Side-chain edits to a minibinder against an acyl-CoA thioesterase

The target was an acyl-CoA thioesterase from Gammaproteobacteria, or possibly one domain of it. The site comprised a β-strand, an adjacent helical surface and nearby loops. Everything said here about structures and binding came from computed predictions, not from measurement.

Target sequence: MRLTNSQTIMNWDYLEPYTSELNVTHSDIDGMGHANNTCYAIWCENCAWKHSEDLGLTLQDYQRLDRGVVVHKASYNYLLPAFENNQLMIATWLTNCDYKLRLERRFQVINLQTKQTLMKAHWLMICTVLSTGKPARFPSKFIEVYGSAIVPSK

Starting binder, 63 residues: SKISFFFFFFLFFEQIKREGNTVKLRVLVLTRDGKKKDVDVEGILESPNHLTIDFEKLFKKKN

Structure prediction before any mutation:
């Protein structure tokens, strides 16, 4: 059966998400019977790495350039619980870039069975020289890759 | 005297201590030498379900 219209469409906050699917396993479940909230941070990090690789930046590129984008501030808004065997979709977007050193990334996790949003996250990232830890301007490669990937505001 | 972190935020946010809406968290980070390290950071509960973590102290520099 082909799924159509709004009942199969994810209610994403932004257009053009990078998405990845994941399943909640037994090891994710805490003593309260639902996924530990710390799981979301790991899911966000894995998704962000996959997204950067899809955009064309790899760990080798960061090392060669001696530059990275480093999370300076993170917020996580936990809206609804996830339970064992739930199938989830995580989306990420690059939503703002100052074309100097600041890059913002957002995340949203939706339960594929219920279509409800479980969590939203927001990262403020700062371009940093990896060898010194100091903030620095984006190399041109970062501007080309991240700047072109900024999605339209909703 | 300078430390550069390549952050991975691993699963274990261990809440060490809570004082009102301020929480002390232990997070696991990847340092630039490739080692995993526990680091204490401060978080703010903006509401019961909304956690904000400020990592600025990890980027503290020395002249």
């Amino acid at each position: 059966m082909r799924l159509t219209n709004s009942q199969t469409i994810m209610n994403w906050d932004y257009l053009e998400p990078y998405t990845s699917e994941l399943n909640v396993t037994h090891s994710d479940i805490d003593g309260m019977g639902h996924a530990n909230n710390t799981c979301y941070a790991i899911w966000c990090e894995n998704c962000a790495w996959k997204h950067s690789e899809d955009l064309g930046l790899t760990l080798q590129d960061y090392q060669r350039l001696d530059r990275g984008v480093v999370v300076h501030k993170a917020s996580y808004n936990y809206l609804l619980p996830a339970f064992e065997n739930n199938q989830l979709m995580i989306a990420t977007w690059l939503t703002n870039c100052d074309y100097k050193l600041r890059l913002e990334r957002r995340f949203q996790v939706i339960n594929l069975q219920t279509k409800q949003t479980l969590m939203k996250a927001h990262w403020l990232m700062i371009c940093t020289v990896l060898s010194t830890g100091k903030p620095a301007r984006f190399p041109s490669k970062f501007i080309e890759v991240y700047g072109s990937a900024i999605v339209p505001s909703k | 005297s300078k430390i550069s972190f390549f952050f991975f935020f691993f699963l274990f946010f261990e809440q060490i201590k809570r004082e009102g809406n301020t929480v002390k968290l232990r997070v696991l980070v990847l340092t630039r030498d490739g080692k995993k390290k526990d680091v204490d950071v401060e978080g703010i509960l903006e509401s019961p379900n909304h956690l904000t973590i400020d990592f600025e102290k990890l980027f503290k520099k020395k002249n």

In the starting model, binder N49, L51, I53 and F55 formed backbone hydrogen bonds with target Y78, Y76, A74 and H72, respectively. The binder's first strand lay along target T38, I42, E45 and W49. Each candidate carried edits to the binder and was compared with its parent, the best design up to that point.

1. Under F13->L and N49->S, the interface was predicted to be neither stronger nor weaker. The pose shifted, and L13 rested on target A41, whereas F13 had rested on target T38. S49 gave up the asparagine's packing on target Y78 but kept the backbone hydrogen bond to it, a bond that needs no particular side chain. The parent was retained.

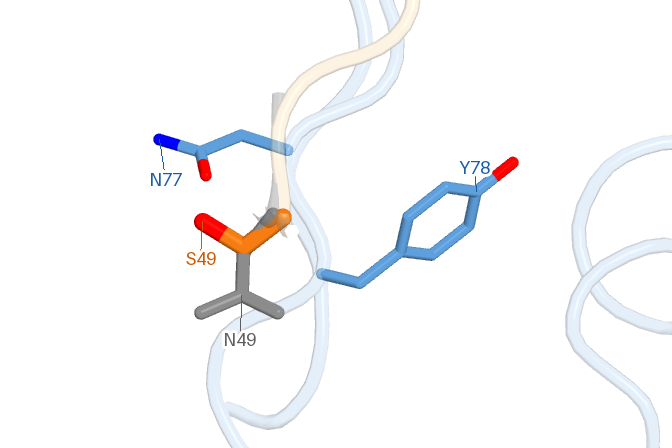
N49->S beside target N77 and Y78, with the old side chain gray, the new one orange and target residues blue. Dashes in these pictures mark polar contacts in a single prediction; some don't hold up in repeat predictions, and the text doesn't count them.

2. According to the prediction, the F9->H, F10->I variant bound about as well as the parent. F9 had packed on target E45 and made a backbone hydrogen bond to it. In a shifted pose, H9 only grazed target E45, N46 and W49, while I10 settled on target A41 and Y76, where F10 had made little contact of any kind. Loss and gain may have cancelled, and neither edit was kept.

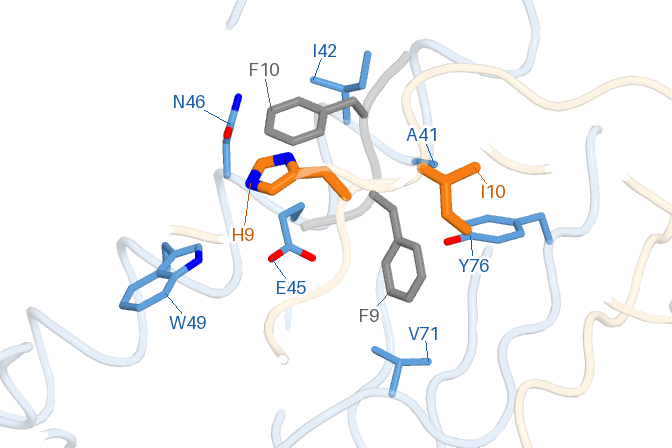
F10->I and F9->H with target A41, I42, E45, N46, W49, V71 and Y76.

3. I53->F with F59->N was likely a setback. In the parent, I53 paired with the backbone of target A74, and F59 lay against target V70 and H72. The candidate had no reliable pose, so its contacts could not be read. Extra bulk in the paired strand or the loss of an aromatic ring could have been responsible, and the parent stood.

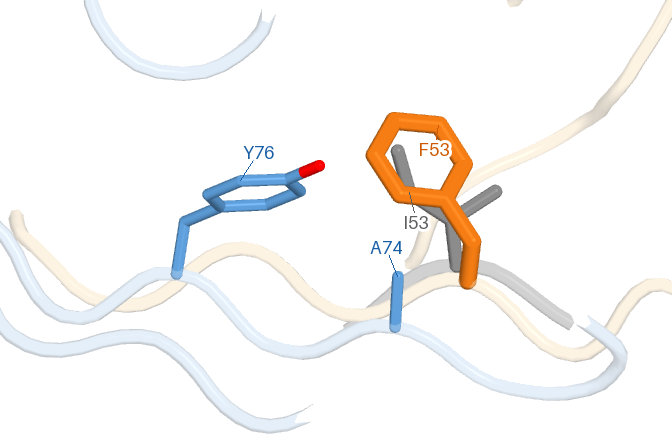
I53->F with target A74 and Y76.

4. For F6->Y and F55->W, the computed comparison with the parent came out worse. F6 had occupied a hydrophobic patch of target W49, L59 and L130, and F55 had packed on target V71 and H72. Both edits enlarged a ring and added a polar group, which these contacts may not have accommodated. The candidate could not be placed with confidence and was dropped.

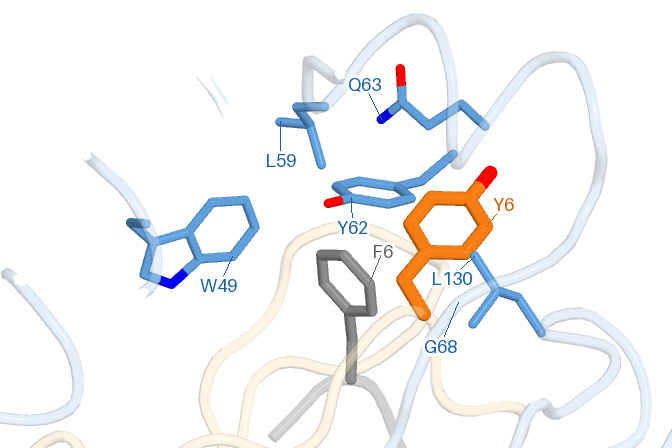
F6->Y with target W49, L59, Y62, Q63, G68 and L130.

5. The calculations indicated that F9->R and F10->L strongly favored complex formation. R9 hydrogen-bonded to target N46. The pose shifted, and both the packing on target E45 and the backbone hydrogen bond to it passed from binder position 9 to L10, although binder T52 lost its packing on target K73. Arginine's long, polar side chain plausibly suited the surroundings of target E45 and N46 better than phenylalanine or the shorter histidine of candidate 2. The two edits could not be credited separately, and both entered the new parent.

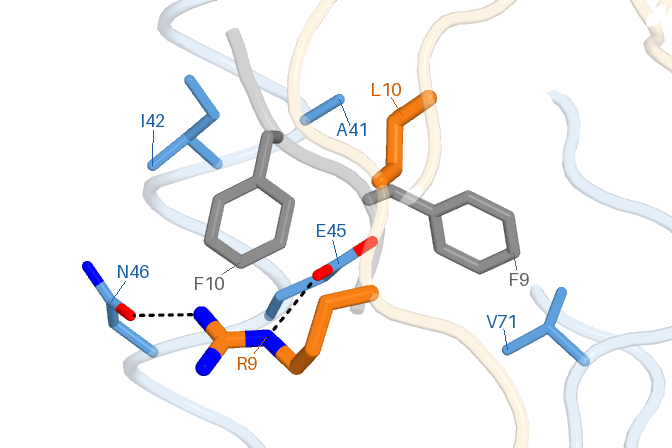
F10->L and F9->R with target A41, I42, E45, N46 and V71.

6. With R9->L, L10->A and F55->I, the modelled interface became much weaker. L9, unable to form a side-chain hydrogen bond, left target N46 for target V71, and the small A10 scarcely reached target A41 and E45. I55 held on to target H72 but no longer packed on target V71. In the shifted pose, binder T52 regained target K73, and binder E56 exchanged its hydrogen bond to target H72 for one between backbones. These changes apparently fell well short of compensating, and the parent was kept.

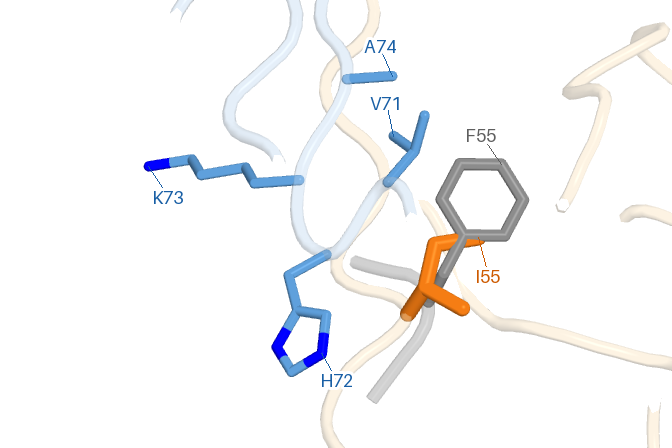
F55->I with target V71, H72, K73 and A74.

7. The F5->M, R9->L variant was predicted to bind worse than the parent. M5 packed on target L130, which F5 had only brushed, but L9 lost the hydrogen bond to target N46 and made just marginal contact with target E45. Together with candidate 6, this suggested that position 9 benefited from a long hydrogen-bond donor. Neither edit was carried forward.

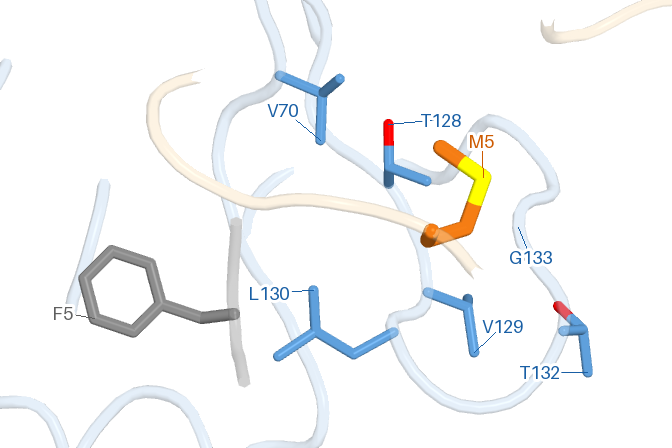
F5->M with target V70, T128, V129, L130, T132 and G133, the old binder superposed on the new pose.

8. F13->L with F55->L was probably a step backward. In this parent, F13 packed on target T38 and made a backbone hydrogen bond to it, whereas L13 kept no stable contact as the pose moved. L55, like I55 earlier, retained target H72 but lost target V71, suggesting that the phenyl ring was needed to span both. F13->L had been tolerated in candidate 1, but with a different parent and partner edit, so the blame could not be apportioned. The parent remained.

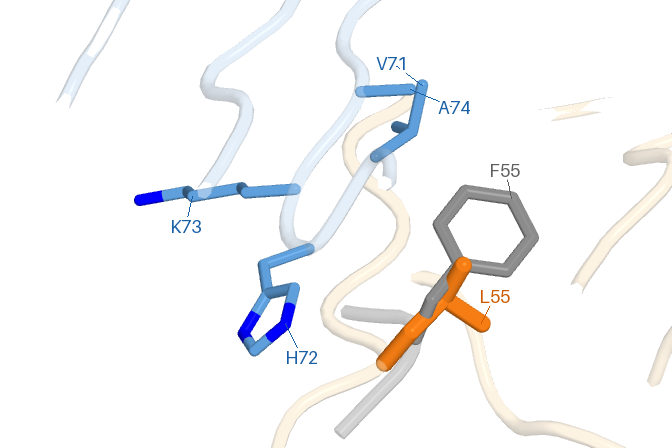
F55->L with target V71, H72, K73 and A74.

9. Set against the parent, F6->Y, L11->I and R32->K gave a poorer predicted result. F6 by now had no persistent contact, while Y6 packed on target L130, T132 and G133 and hydrogen-bonded to the T132 backbone. I11 and K32 stayed at the fringe of the interface, much like the residues they replaced. Binder E56 lost its hydrogen bond to target H72, which may have mattered more than the new loop contacts. The edits were discarded.

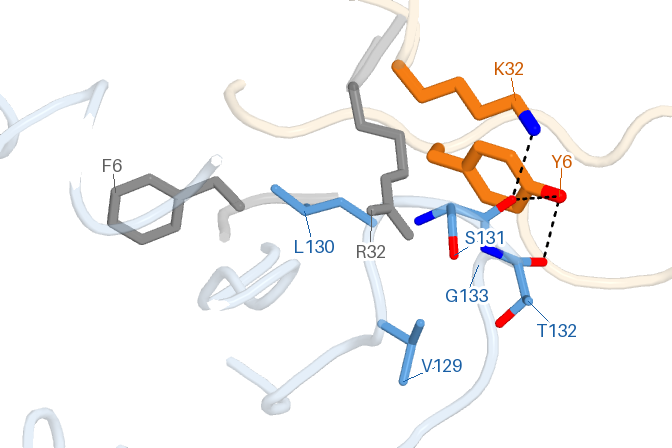
F6->Y and R32->K with target V129, L130, S131, T132 and G133, the old binder superposed on the new pose.

10. In the calculations, I3->S, F5->W and L51->Y disfavored complex formation. Neither S3 nor W5 engaged the target, and Y51 kept the backbone pairing with target Y76. Binder R9 and L10 gained packing on target E45 and Y76, respectively, binder F13 moved its packing from target T38 to Y78, and binder T52 lost its packing on target S75. The larger ring at 51 may have disturbed its neighbors, but these mixed changes offered no clear explanation. The parent was unchanged.

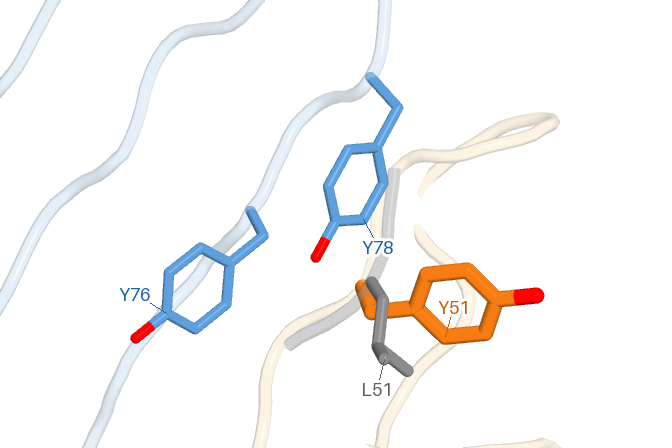
L51->Y with target Y76 and Y78.

11. Under L11->F, L51->F and F59->K, the interface was expected to be far weaker. No dependable pose emerged. L11 had been peripheral, but L51 had paired with target Y76 and F59 had covered target V70 and H72. The candidate resembled candidate 3 in combining a bulkier paired strand with a polar residue at 59, either of which might have undermined docking. It was set aside.

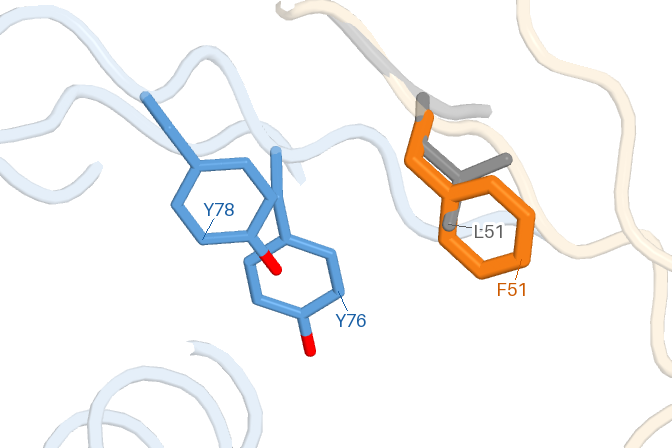
L51->F with target Y76 and Y78.

12. The prediction had the F5->L, L51->Y, I53->F variant binding far worse than the parent. Yet L5 gained packing on target V70, Y51 on target Y78 and F53 on target Y76, and the backbone bonds at 51 and 53 survived. The contacts therefore did not explain the result. One possibility was that two large rings on the same face of the strand strained the binder or its fit. The parent was again retained.

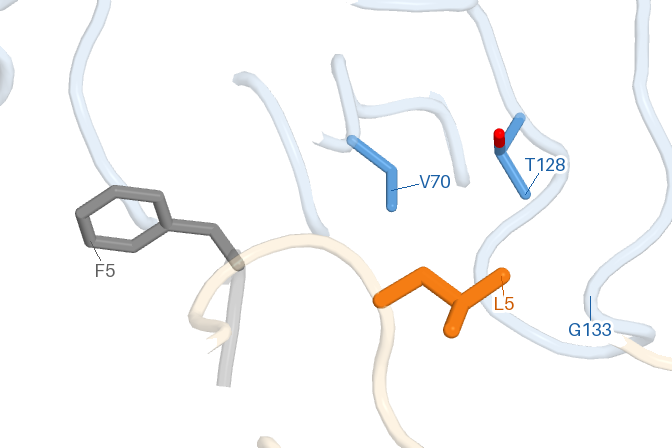
F5->L with target V70, T128 and G133, the old binder superposed on the new pose.

13. F13->M, H50->T and E56->S were likely an improvement. The flexible M13 kept the backbone hydrogen bond to target T38 and packed on both target T38 and A41. T50 hydrogen-bonded to target N77, on which H50 had merely rested. S56 still packed on target H72, now with a backbone-to-backbone hydrogen bond in place of the one E56 had made. Binder T52 also gained a hydrogen bond to target S75, and binder R9 and L10 gained packing on target E45 and I42, respectively. Threonine favors strands and offers a short hydroxyl group, which plausibly suited this polar face, but no edit was tested alone. All three entered the new parent.

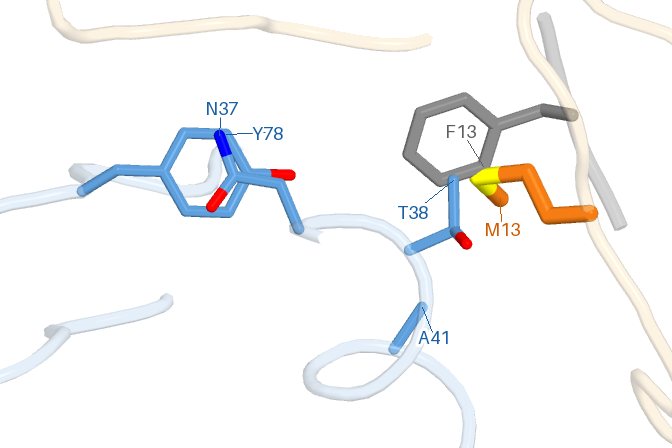
F13->M with target N37, T38, A41 and Y78.

14. For F7->V and S56->P, the computed outcome was worse than for the parent. The shorter V7 hardly reached target V70, on which F7 had packed. P56 lost both the packing and the backbone bond with target H72, consistent with proline's lack of an amide hydrogen, and binder F59 also came away from target V70. Neither edit was adopted.

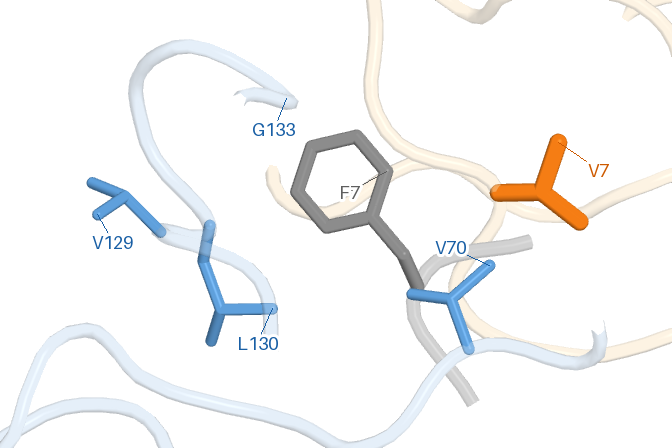
F7->V with target V70, V129, L130 and G133.

15. The calculations indicated that I3->N and F12->Q favored complex formation. N3 gave up the packing that I3 had made on target L130, and Q12, like F12, only skimmed target I42. No new contact accounted for the gain, although replacing two hydrophobic side chains outside the core of the interface may have helped the binder itself. The candidate became the parent.

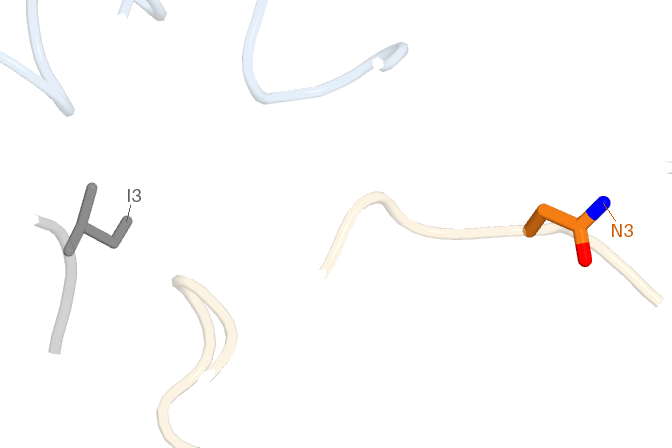
I3->N with the old binder superposed on the new pose and no target residue near enough to be drawn.

16. With F7->I and L51->F, the predicted interface weakened greatly. Position 7 was only marginally in contact with target V70 before and after, and F51 kept the backbone pairing with target Y76. However, binder T50 lost its hydrogen bond to target N77, and binder I53 its packing on target Y76. As in candidate 10, a ring at 51 may have unsettled nearby contacts. The edits were not kept.

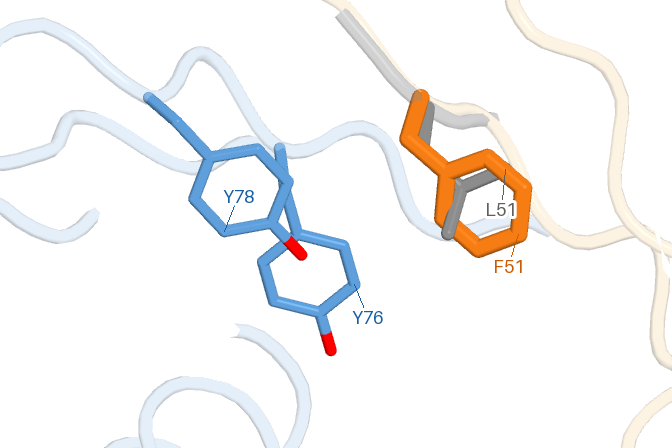
L51->F with target Y76 and Y78.

The best design overall was candidate 15, which carried I3->N, F9->R, F10->L, F12->Q, F13->M, H50->T and E56->S. It was predicted to bind far better than the starting binder, with a confidently modelled interface.

Final sequence: SKNSFFFFRLLQMEQIKREGNTVKLRVLVLTRDGKKKDVDVEGILESPNTLTIDFSKLFKKKN

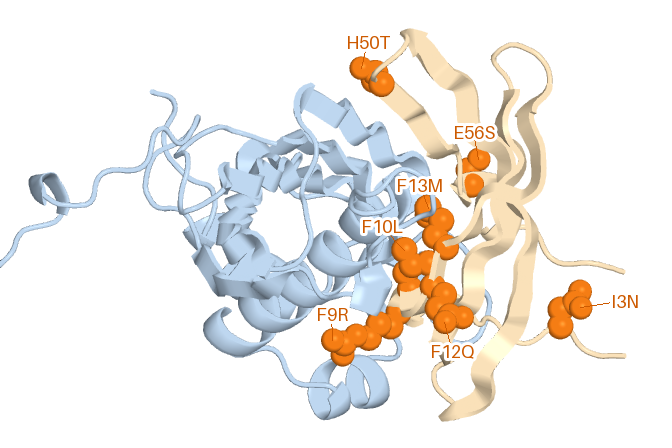
The final complex, with the target pale blue, the binder pale orange and side chains that differ from the start shown as orange spheres.

The predictions favored a binder that paired its backbone with target H72, A74, Y76 and Y78. Along that stretch they favored aliphatic side chains at binder 51 and 53, threonines at 50 and 52 to hydrogen-bond with target N77 and S75, and serine at 56. Phenylalanines at binder 55 and 59 covered target V70, V71 and H72. Against the target's helical surface, the preferred binder residues were an arginine at 9 reaching target N46, a leucine at 10 on target A41, I42 and E45, and a methionine at 13 on target T38 and A41. Binder F8 added packing on target W49 and L59, and binder R32 on target L130 and S131, while polar residues suited the peripheral binder positions 3 and 12.

The predictions argued against aromatic rings at binder 51 or 53, the tested replacements of F55 and F59, leucine at 9 and proline at 56, though each was tried only alongside other edits. Added contacts with the target loop around L130 did not rescue any candidate in which they appeared.